# Editing a nanobody against a Sarcina DUF4176 protein

The target is a DUF4176 domain-containing protein from an unclassified Sarcina: MVKWNGLLPLGSIVLLNGSDKRMQIIGQVQADAVTHKVYDYAAVPFPEGYIDENELAMFQHEDIRLINAIGHLDDGEWEALAHLKELRDDLREGRVTVEELLERRGHTNV

The starting binder is a nanobody: QVQLVESGGGLVQAGGSLRLSCAASGSSFSSFSTGWYRQAPGKQRELVAAILLLSGIKYADSVKGRFTLSRDNAKNTVYLQMNSLKPEDTAVYYCNVGGGTGYWGQGTQVTVSS

Structure prediction before any mutation:
């Protein structure tokens, strides 16, 4: 597990355990709407970018073997990362459910 | 890099069944989409079935109800159970991890005789 306090910012480029394909982080604390499994990150292949769902990777921070680049950081991103870290901790400890997360993000079945 | 080893192809009569297996070495399958594509002579490679991270399991219309995709994360292996096989299912079947930009197996021939 690579050292980083909290979650990596959007745009960070990483290598996953067992893979040489660079992945660029485009989302954090993402729930699979079907399985309700929560992932620390969603990423697309770099430099190709988003193509479709087939190319998407979803993984935990522990799956990262190398950080190639840190994404842009400003006051807004630091605030977002602090919120996302708290949200991840709340989900892991059961203080927030996946259903509540999906509701907060405007994901509805109606 | 991820290495994919396919097995289970062969010759079968129409109406028969085959089970394809694809084992990955290296990293966990669970971070990526996984599935099967096929290519018949003179045709473009097409999706047969895939486990998509957001949408779940997707099947081509031509195989729905006949093929079943499953994954064993402990063995880093994905399976395609093919039932009620038809001559039009004849193709080289490719295991895939991570879509077109990802990793591909060598392909395994499935031939369905009438």
């Amino acid at each position: 597990m690579v050292k980083w306090n909290g979650l990596l910012p959007l745009g960070s480029i990483v290598l996953l355990n067992g893979s040489d394909k660079r992945m660029q982080i485009i989302g954090q604390v993402q729930a699979d709407a079907v399985t309700h499994k929560v992932y620390d990150y969603a990423a697309v292949p770099f430099p190709e970018g988003y193509i479709d769902e087939n190319e998407l990777a979803m993984f935990q921070h522990e799956d990262i073997r190398l950080i190639n680049a840190i994404g842009h950081l400003d006051d807004g991103e630091w605030e977002a990362l602090a919120h996302l870290k708290e949200l991840r901790d709340d989900l892991r400890e059961g203080r927030v459910t996946v259903e509540e997360l999906l509701e907060r993000r405007g994901h509805t079945n109606v | 890099q991820v290495q994919l080893v396919e097995s289970g192809g062969g010759l079968v009569q129409a109406g028969g069944s085959l089970r394809l297996s694809c084992a990955a070495s290296g990293s966990s399958f669970s971070s990526f989409s996984t599935g099967w594509y096929r290519q018949a002579p003179g045709k473009q490679r097409e999706l047969v079935a895939a486990i998509l991270l957001l949408s779940g399991i997707k099947y081509a219309d031509s195989v729905k109800g006949r093929f079943t995709l499953s994954r064993d994360n402990a063995k880093n292996t994905v399976y395609l159970q093919m039932n009620s096989l038809k001559p039009e299912d004849t193709a080289v079947y490719y295991c895939n991890v991570g879509g077109g930009t990802g990793y591909w197996g060598q392909g395994t021939q499935v031939t369905v005789s009438s």

The site combines nonpolar target residues (Leu16, Leu56, Ala57, Met58) with a polar stretch (Glu53, Asn54, Glu55). The binder's CDR1 lies against Leu16 and Ala57, CDR2 against Glu53 and Met58, and CDR3 against Asn54 and Glu55. Numbering runs sequentially along each chain, not by an antibody scheme.

All structures and effects on binding here are computed, not measured. Each mutant is built on and compared with the baseline, the best design so far.

## L53M

With L53M, predicted binding goes up. In CDR2, Leu53 packs against target Ala57 and Met58; methionine keeps Met58 and exchanges Ala57 for Tyr39. Its longer, flexible chain probably reaches the aromatic ring more easily. The edit enters the baseline.

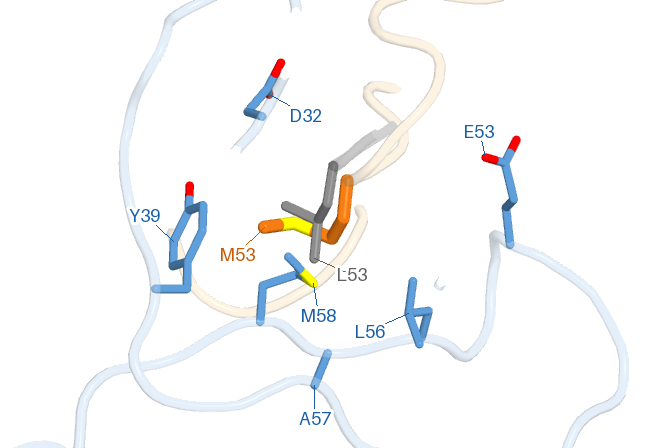
L53M near target Tyr39 and Met58, with the old side chain gray, the new one orange and target residues blue. Dashes in these pictures mark polar contacts in a single prediction; a bond that most other predictions lack is treated as absent in the text.

## T101L

Modelled binding by the T101L mutant resembles the baseline's. In CDR3, threonine rests on target Glu48 and Glu55, and leucine adds Pro45 and Ile51. The extra nonpolar contact brings no evident benefit, so Thr101 stays.

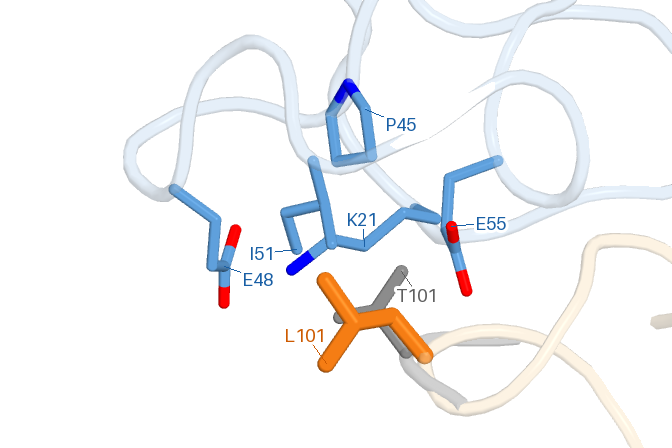
T101L beside target Pro45, Glu48, Ile51 and Glu55.

## S27L and S55R

With S27L and S55R, computed binding deteriorates. Either side chain at CDR1 position 27 only grazes target Asn17 and Gly18. In CDR2, arginine replaces Ser55's hydrogen bonds to target Glu53 with a salt bridge. Binder Ser28 also loses target Asn17, and binder Phe32 loses target Met23. Neither edit can be blamed alone, and both are dropped.

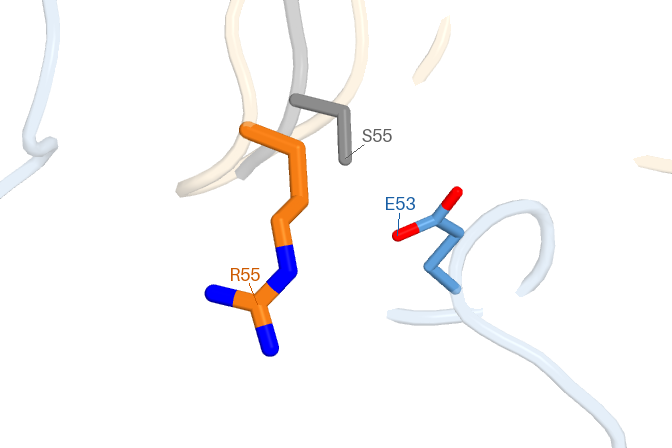
S55R beside target Glu53.

## G99Y

Given G99Y, the nanobody is predicted to bind far worse. Gly99 in CDR3 forms a backbone-to-backbone hydrogen bond with target Asn54, whereas the mutant cannot be placed reliably. The ring may not fit so close an approach. Glycine stays.

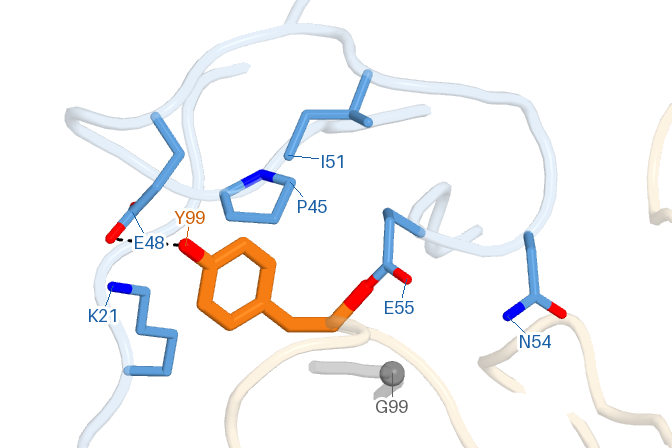
G99Y amid target Lys21, Ile51, Asn54 and Glu55.

## S30E

Predicted binding under S30E is preserved. Ser30 in CDR1 has no stable target contact, and glutamate only brushes target Lys37, apparently too loosely for the opposite charges to matter. The baseline is unchanged.

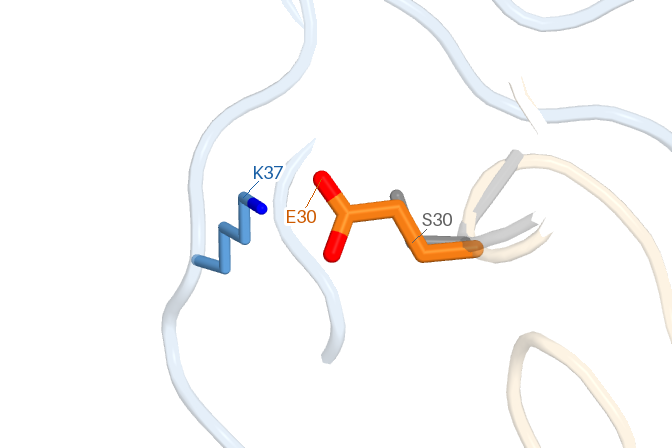
S30E near target Lys37.

## S31P and M53I

With S31P and M53I, expected binding goes down. In CDR1, proline keeps the backbone pairing with target Met58 and packs on target Leu16, but loses serine's additional hydrogen bond to Met58. Isoleucine gains a backbone hydrogen bond to target Glu53 but gives up Tyr39. Either loss could matter, and neither edit is kept.

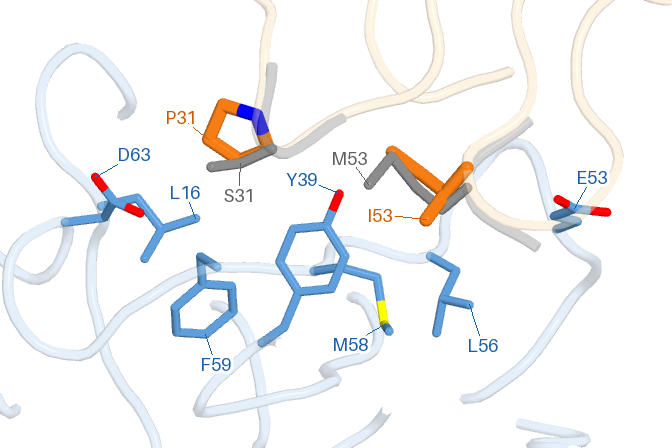
S31P and M53I among target Leu16, Tyr39, Glu53 and Met58.

## G99D

The G99D mutant trails the baseline in predicted binding. Aspartate loses the backbone bond to target Asn54 and merely skims target Lys21 and Glu55, while binder Thr101 leaves target Glu48. As with tyrosine, adding a side chain seems to disturb the loop's fit. The edit is discarded.

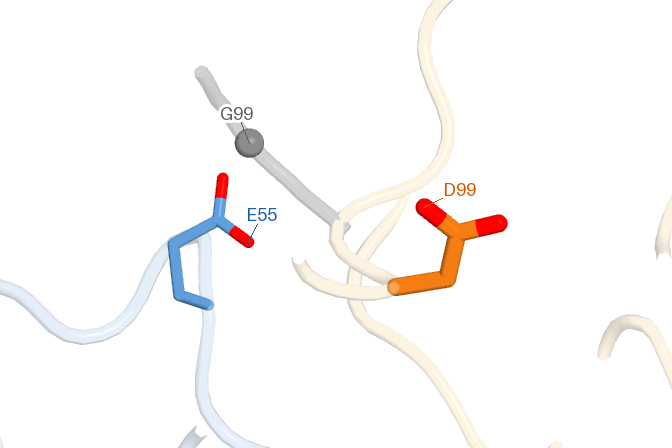
G99D near target Glu55, with the old binder laid onto the new pose.

## S31F and L54F

Modelled binding weakens with S31F and L54F. Phe31 packs on target Leu16 and Asp63, keeping the backbone pairing with Met58 but losing serine's additional bond. In CDR2, Phe54 retains leucine's contacts with target Glu53 and Leu56, adding Met58 and a backbone bond to Glu53. The added packing does not explain the decline, and both edits are dropped.

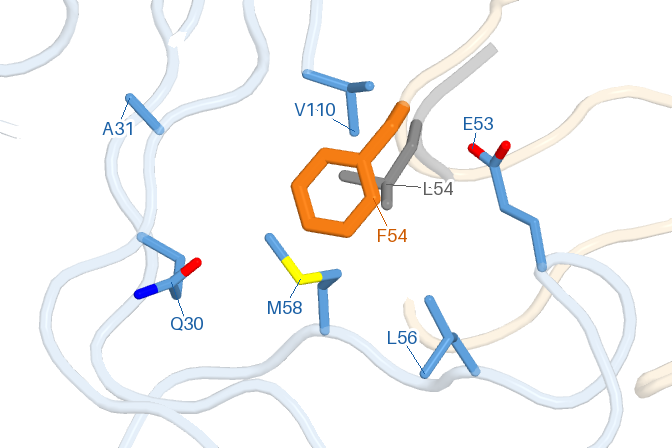
L54F among target Glu53, Leu56 and Met58.

## L52R and L54K

Given L52R and L54K, the nanobody is predicted to bind better. In CDR2, Leu52 packs on target Glu53 and Asn54, whereas arginine forms a salt bridge with Glu53. Lys54 gives up leucine's contact with target Leu56, but hydrogen-bonds to target Gln30 and, through its backbone, to Ala33 and Glu53. Positive charge plausibly suits this acidic surface, though the credit belongs to the pair. Both join the baseline.

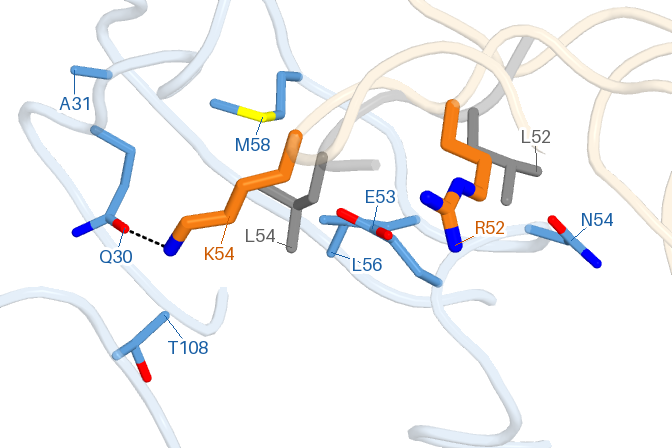
L52R and L54K around target Gln30, Glu53, Asn54 and Leu56.

## G100S

Computed binding under G100S is improved. Gly100 in CDR3 already hydrogen-bonds to target Glu55 through its backbone. Serine keeps that bond and adds another from its hydroxyl, a small donor well suited to a carboxylate. Binder Lys54 also gains packing on target Met58. The edit is carried forward.

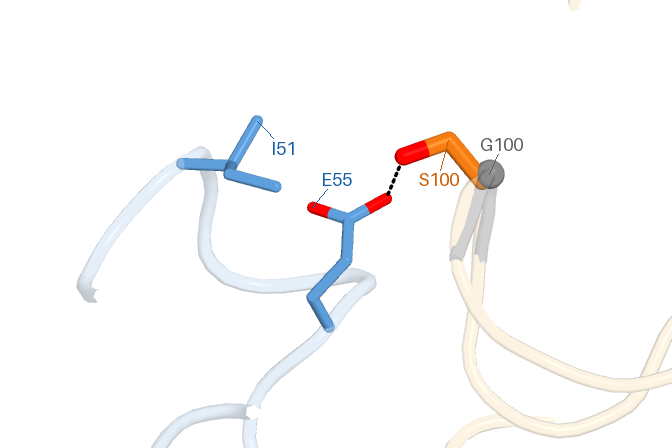
G100S beside target Ile51 and Glu55.

## G99S

With G99S, predicted binding falls sharply. Serine packs on target Asn54 and hydrogen-bonds to target Glu55, but the backbone bond to Asn54 disappears. Even a small side chain seems unwelcome, perhaps because the loop needs a backbone shape that only glycine adopts easily. Gly99 remains.

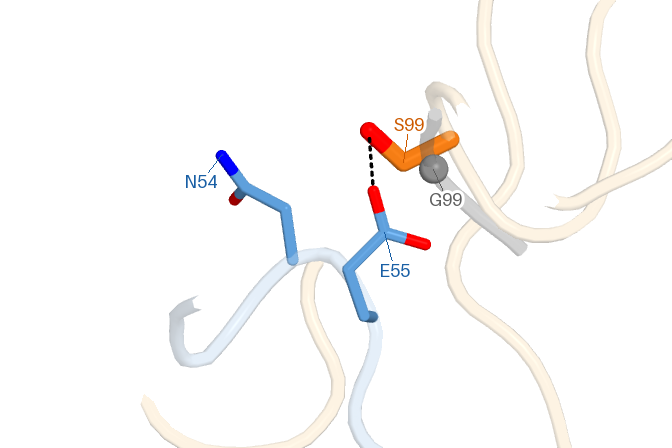
G99S beside target Asn54 and Glu55.

## F32V

The F32V mutant falls far behind the baseline in modelled binding. Phe32 in CDR1 spans target Leu16, Ser19, Met23 and Ala57; valine reaches only Ala57. Binder Ser33 also loses its hydrogen bond to target Asn54. The ring probably fills a largely hydrophobic patch and steadies neighbouring contacts, and it is retained.

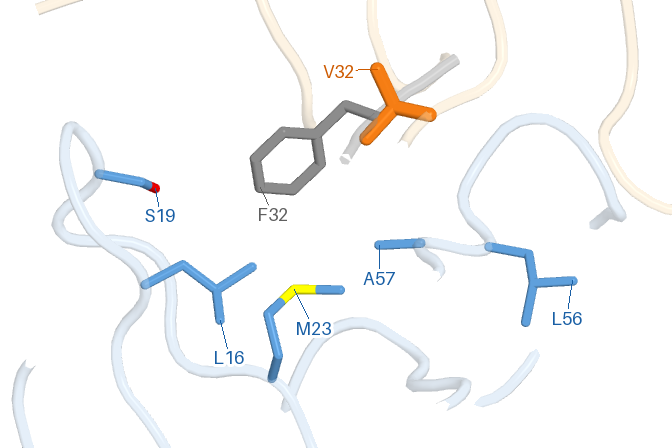
F32V against target Leu16, Ser19, Met23 and Ala57.

## K54R

With K54R, expected binding holds steady. Arginine keeps the backbone bond to target Ala33 and the packing on Leu56 and Met58, while trading hydrogen bonds to Gln30 and Glu53 for a Glu53 salt bridge. Either long, basic side chain appears to serve. Lys54 stays.

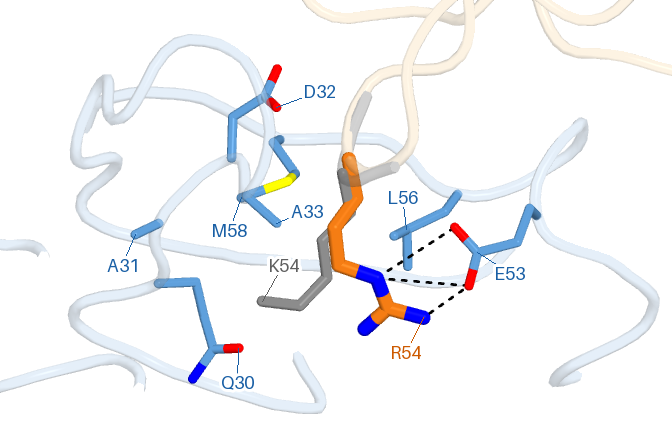
K54R among target Gln30, Ala33, Glu53, Leu56 and Met58.

## G99K

Given G99K, the nanobody is expected to bind far worse. Lysine forms a salt bridge with target Asp52 and packs on Asn54 and Glu55, but the backbone bond to Asn54 is again missing. Binder Tyr103 also loses its hydrogen bonds to target Ser19 and Asp20. A matching charge apparently cannot replace glycine's fit, and the edit is dropped.

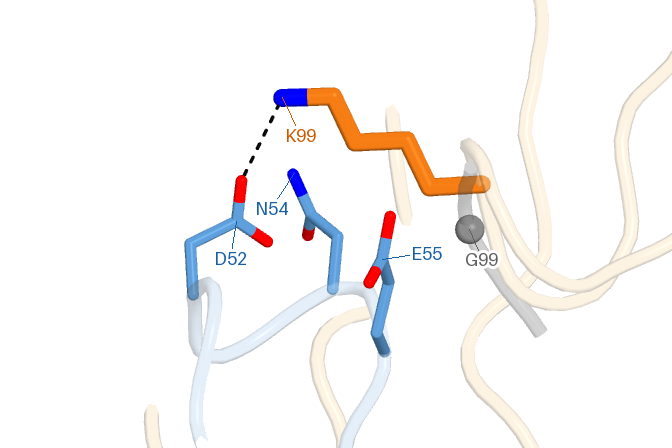
G99K beside target Asp52, Asn54 and Glu55.

## S33I

Predicted binding under S33I is severely impaired. Ser33 in CDR1 packs on target Asn54 and hydrogen-bonds to its backbone; the mutant has no dependable pose. Isoleucine lacks the hydroxyl, and its branched chain may crowd this spot. Serine stays.

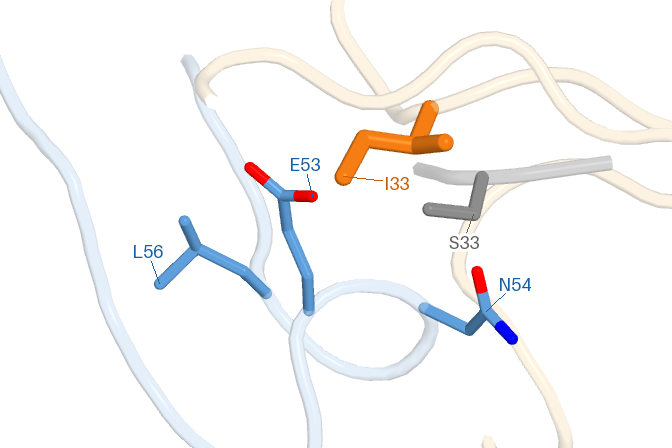
S33I near target Glu53, Asn54 and Leu56.

## T101R

With T101R, computed binding drops steeply. In the current baseline, threonine rests on target Pro45 and Glu48; arginine moves to Ile51 and Glu55, bonding to the latter through its backbone. Binder Ser100 loses its hydrogen bonds to target Glu55. Since leucine is tolerated on an earlier baseline, arginine's length or charge may be what unsettles the loop. Thr101 remains.

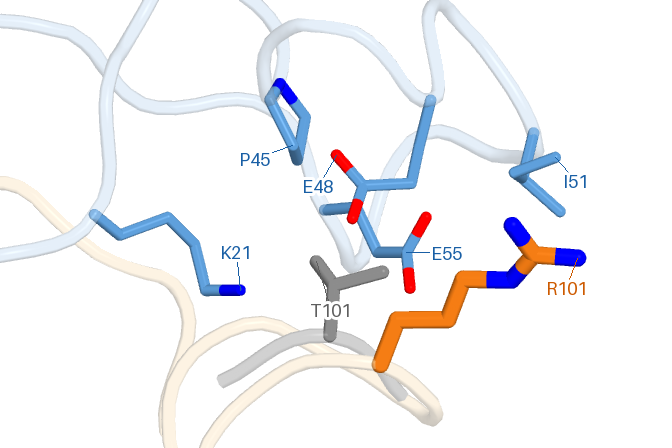
T101R among target Pro45, Glu48, Ile51 and Glu55.

## R52Y

The R52Y mutant trails the baseline in predicted binding. Tyrosine packs on target Glu53 and Asn54, much as leucine does, but forms no salt bridge, and binder Lys54 loses target Ala33. A new bridge from binder Lys58 to target Glu53 seemingly does not compensate. This suggests that arginine contributes in its own right, and it is kept.

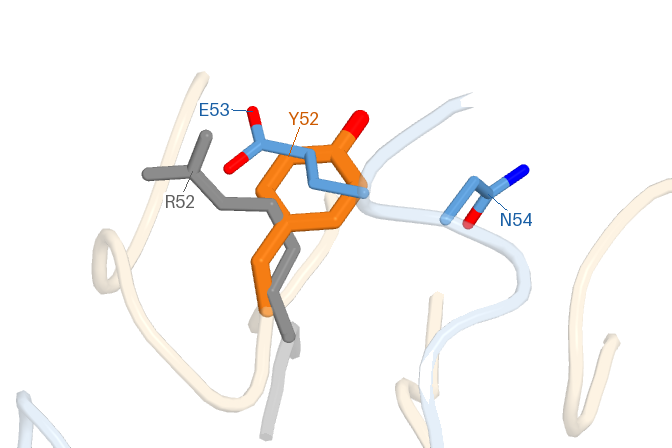
R52Y beside target Glu53 and Asn54.

## F29Y

With F29Y, modelled binding is about the same. Neither ring at this CDR1 position touches the target consistently, so the added hydroxyl has no obvious partner there. Binder Tyr103 loses a hydrogen bond to target Asp20 without evident cost. The edit is not adopted.

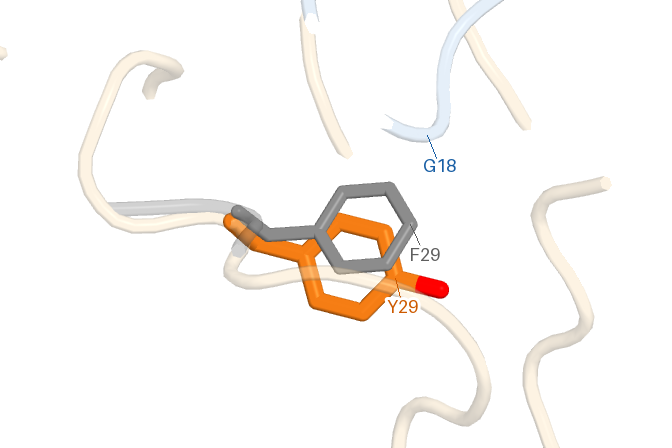
F29Y near target Gly18.

## The design with L52R, L53M, L54K and G100S

The best design is predicted to bind far better than the starting nanobody, although confidence in its modelled interface is only moderate.

Its sequence is: QVQLVESGGGLVQAGGSLRLSCAASGSSFSSFSTGWYRQAPGKQRELVAAIRMKSGIKYADSVKGRFTLSRDNAKNTVYLQMNSLKPEDTAVYYCNVGGSTGYWGQGTQVTVSS

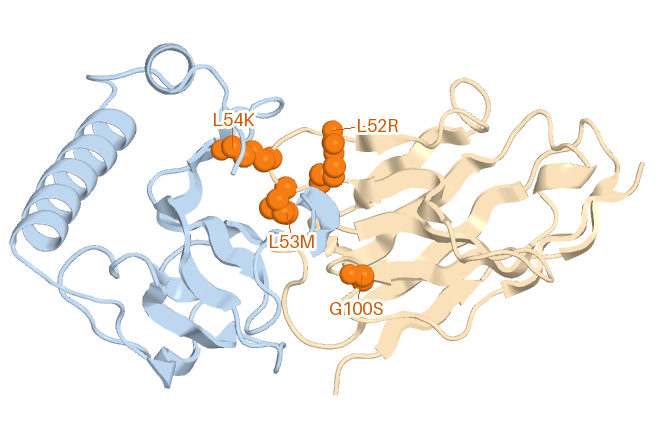
The final complex, with the target pale blue, the binder pale orange and side chains that differ from the start as orange spheres.

## What the target wants

The predictions favor a large hydrophobic side chain, phenylalanine, at binder position 32 to cover target Leu16, Met23 and Ala57. In CDR2 they favor arginine at 52 facing target Glu53, methionine at 53 against target Tyr39 and Met58, and lysine or arginine at 54.

Around target Asn54 and Glu55, they favor small binder residues: serine at 33 and 100, and glycine at 99. Binder Ser31, Ser55 and Tyr103 supply further hydrogen bonds, though none is tested alone. Positions 29 and 30 tolerate the edits tried, and 101 accepts threonine or leucine.

The changes to avoid are replacing Gly99, shrinking Phe32, adding bulk at 33 and placing arginine at 101. Extra packing or a new salt bridge is no guarantee of better predicted binding, especially when it displaces existing hydrogen bonds.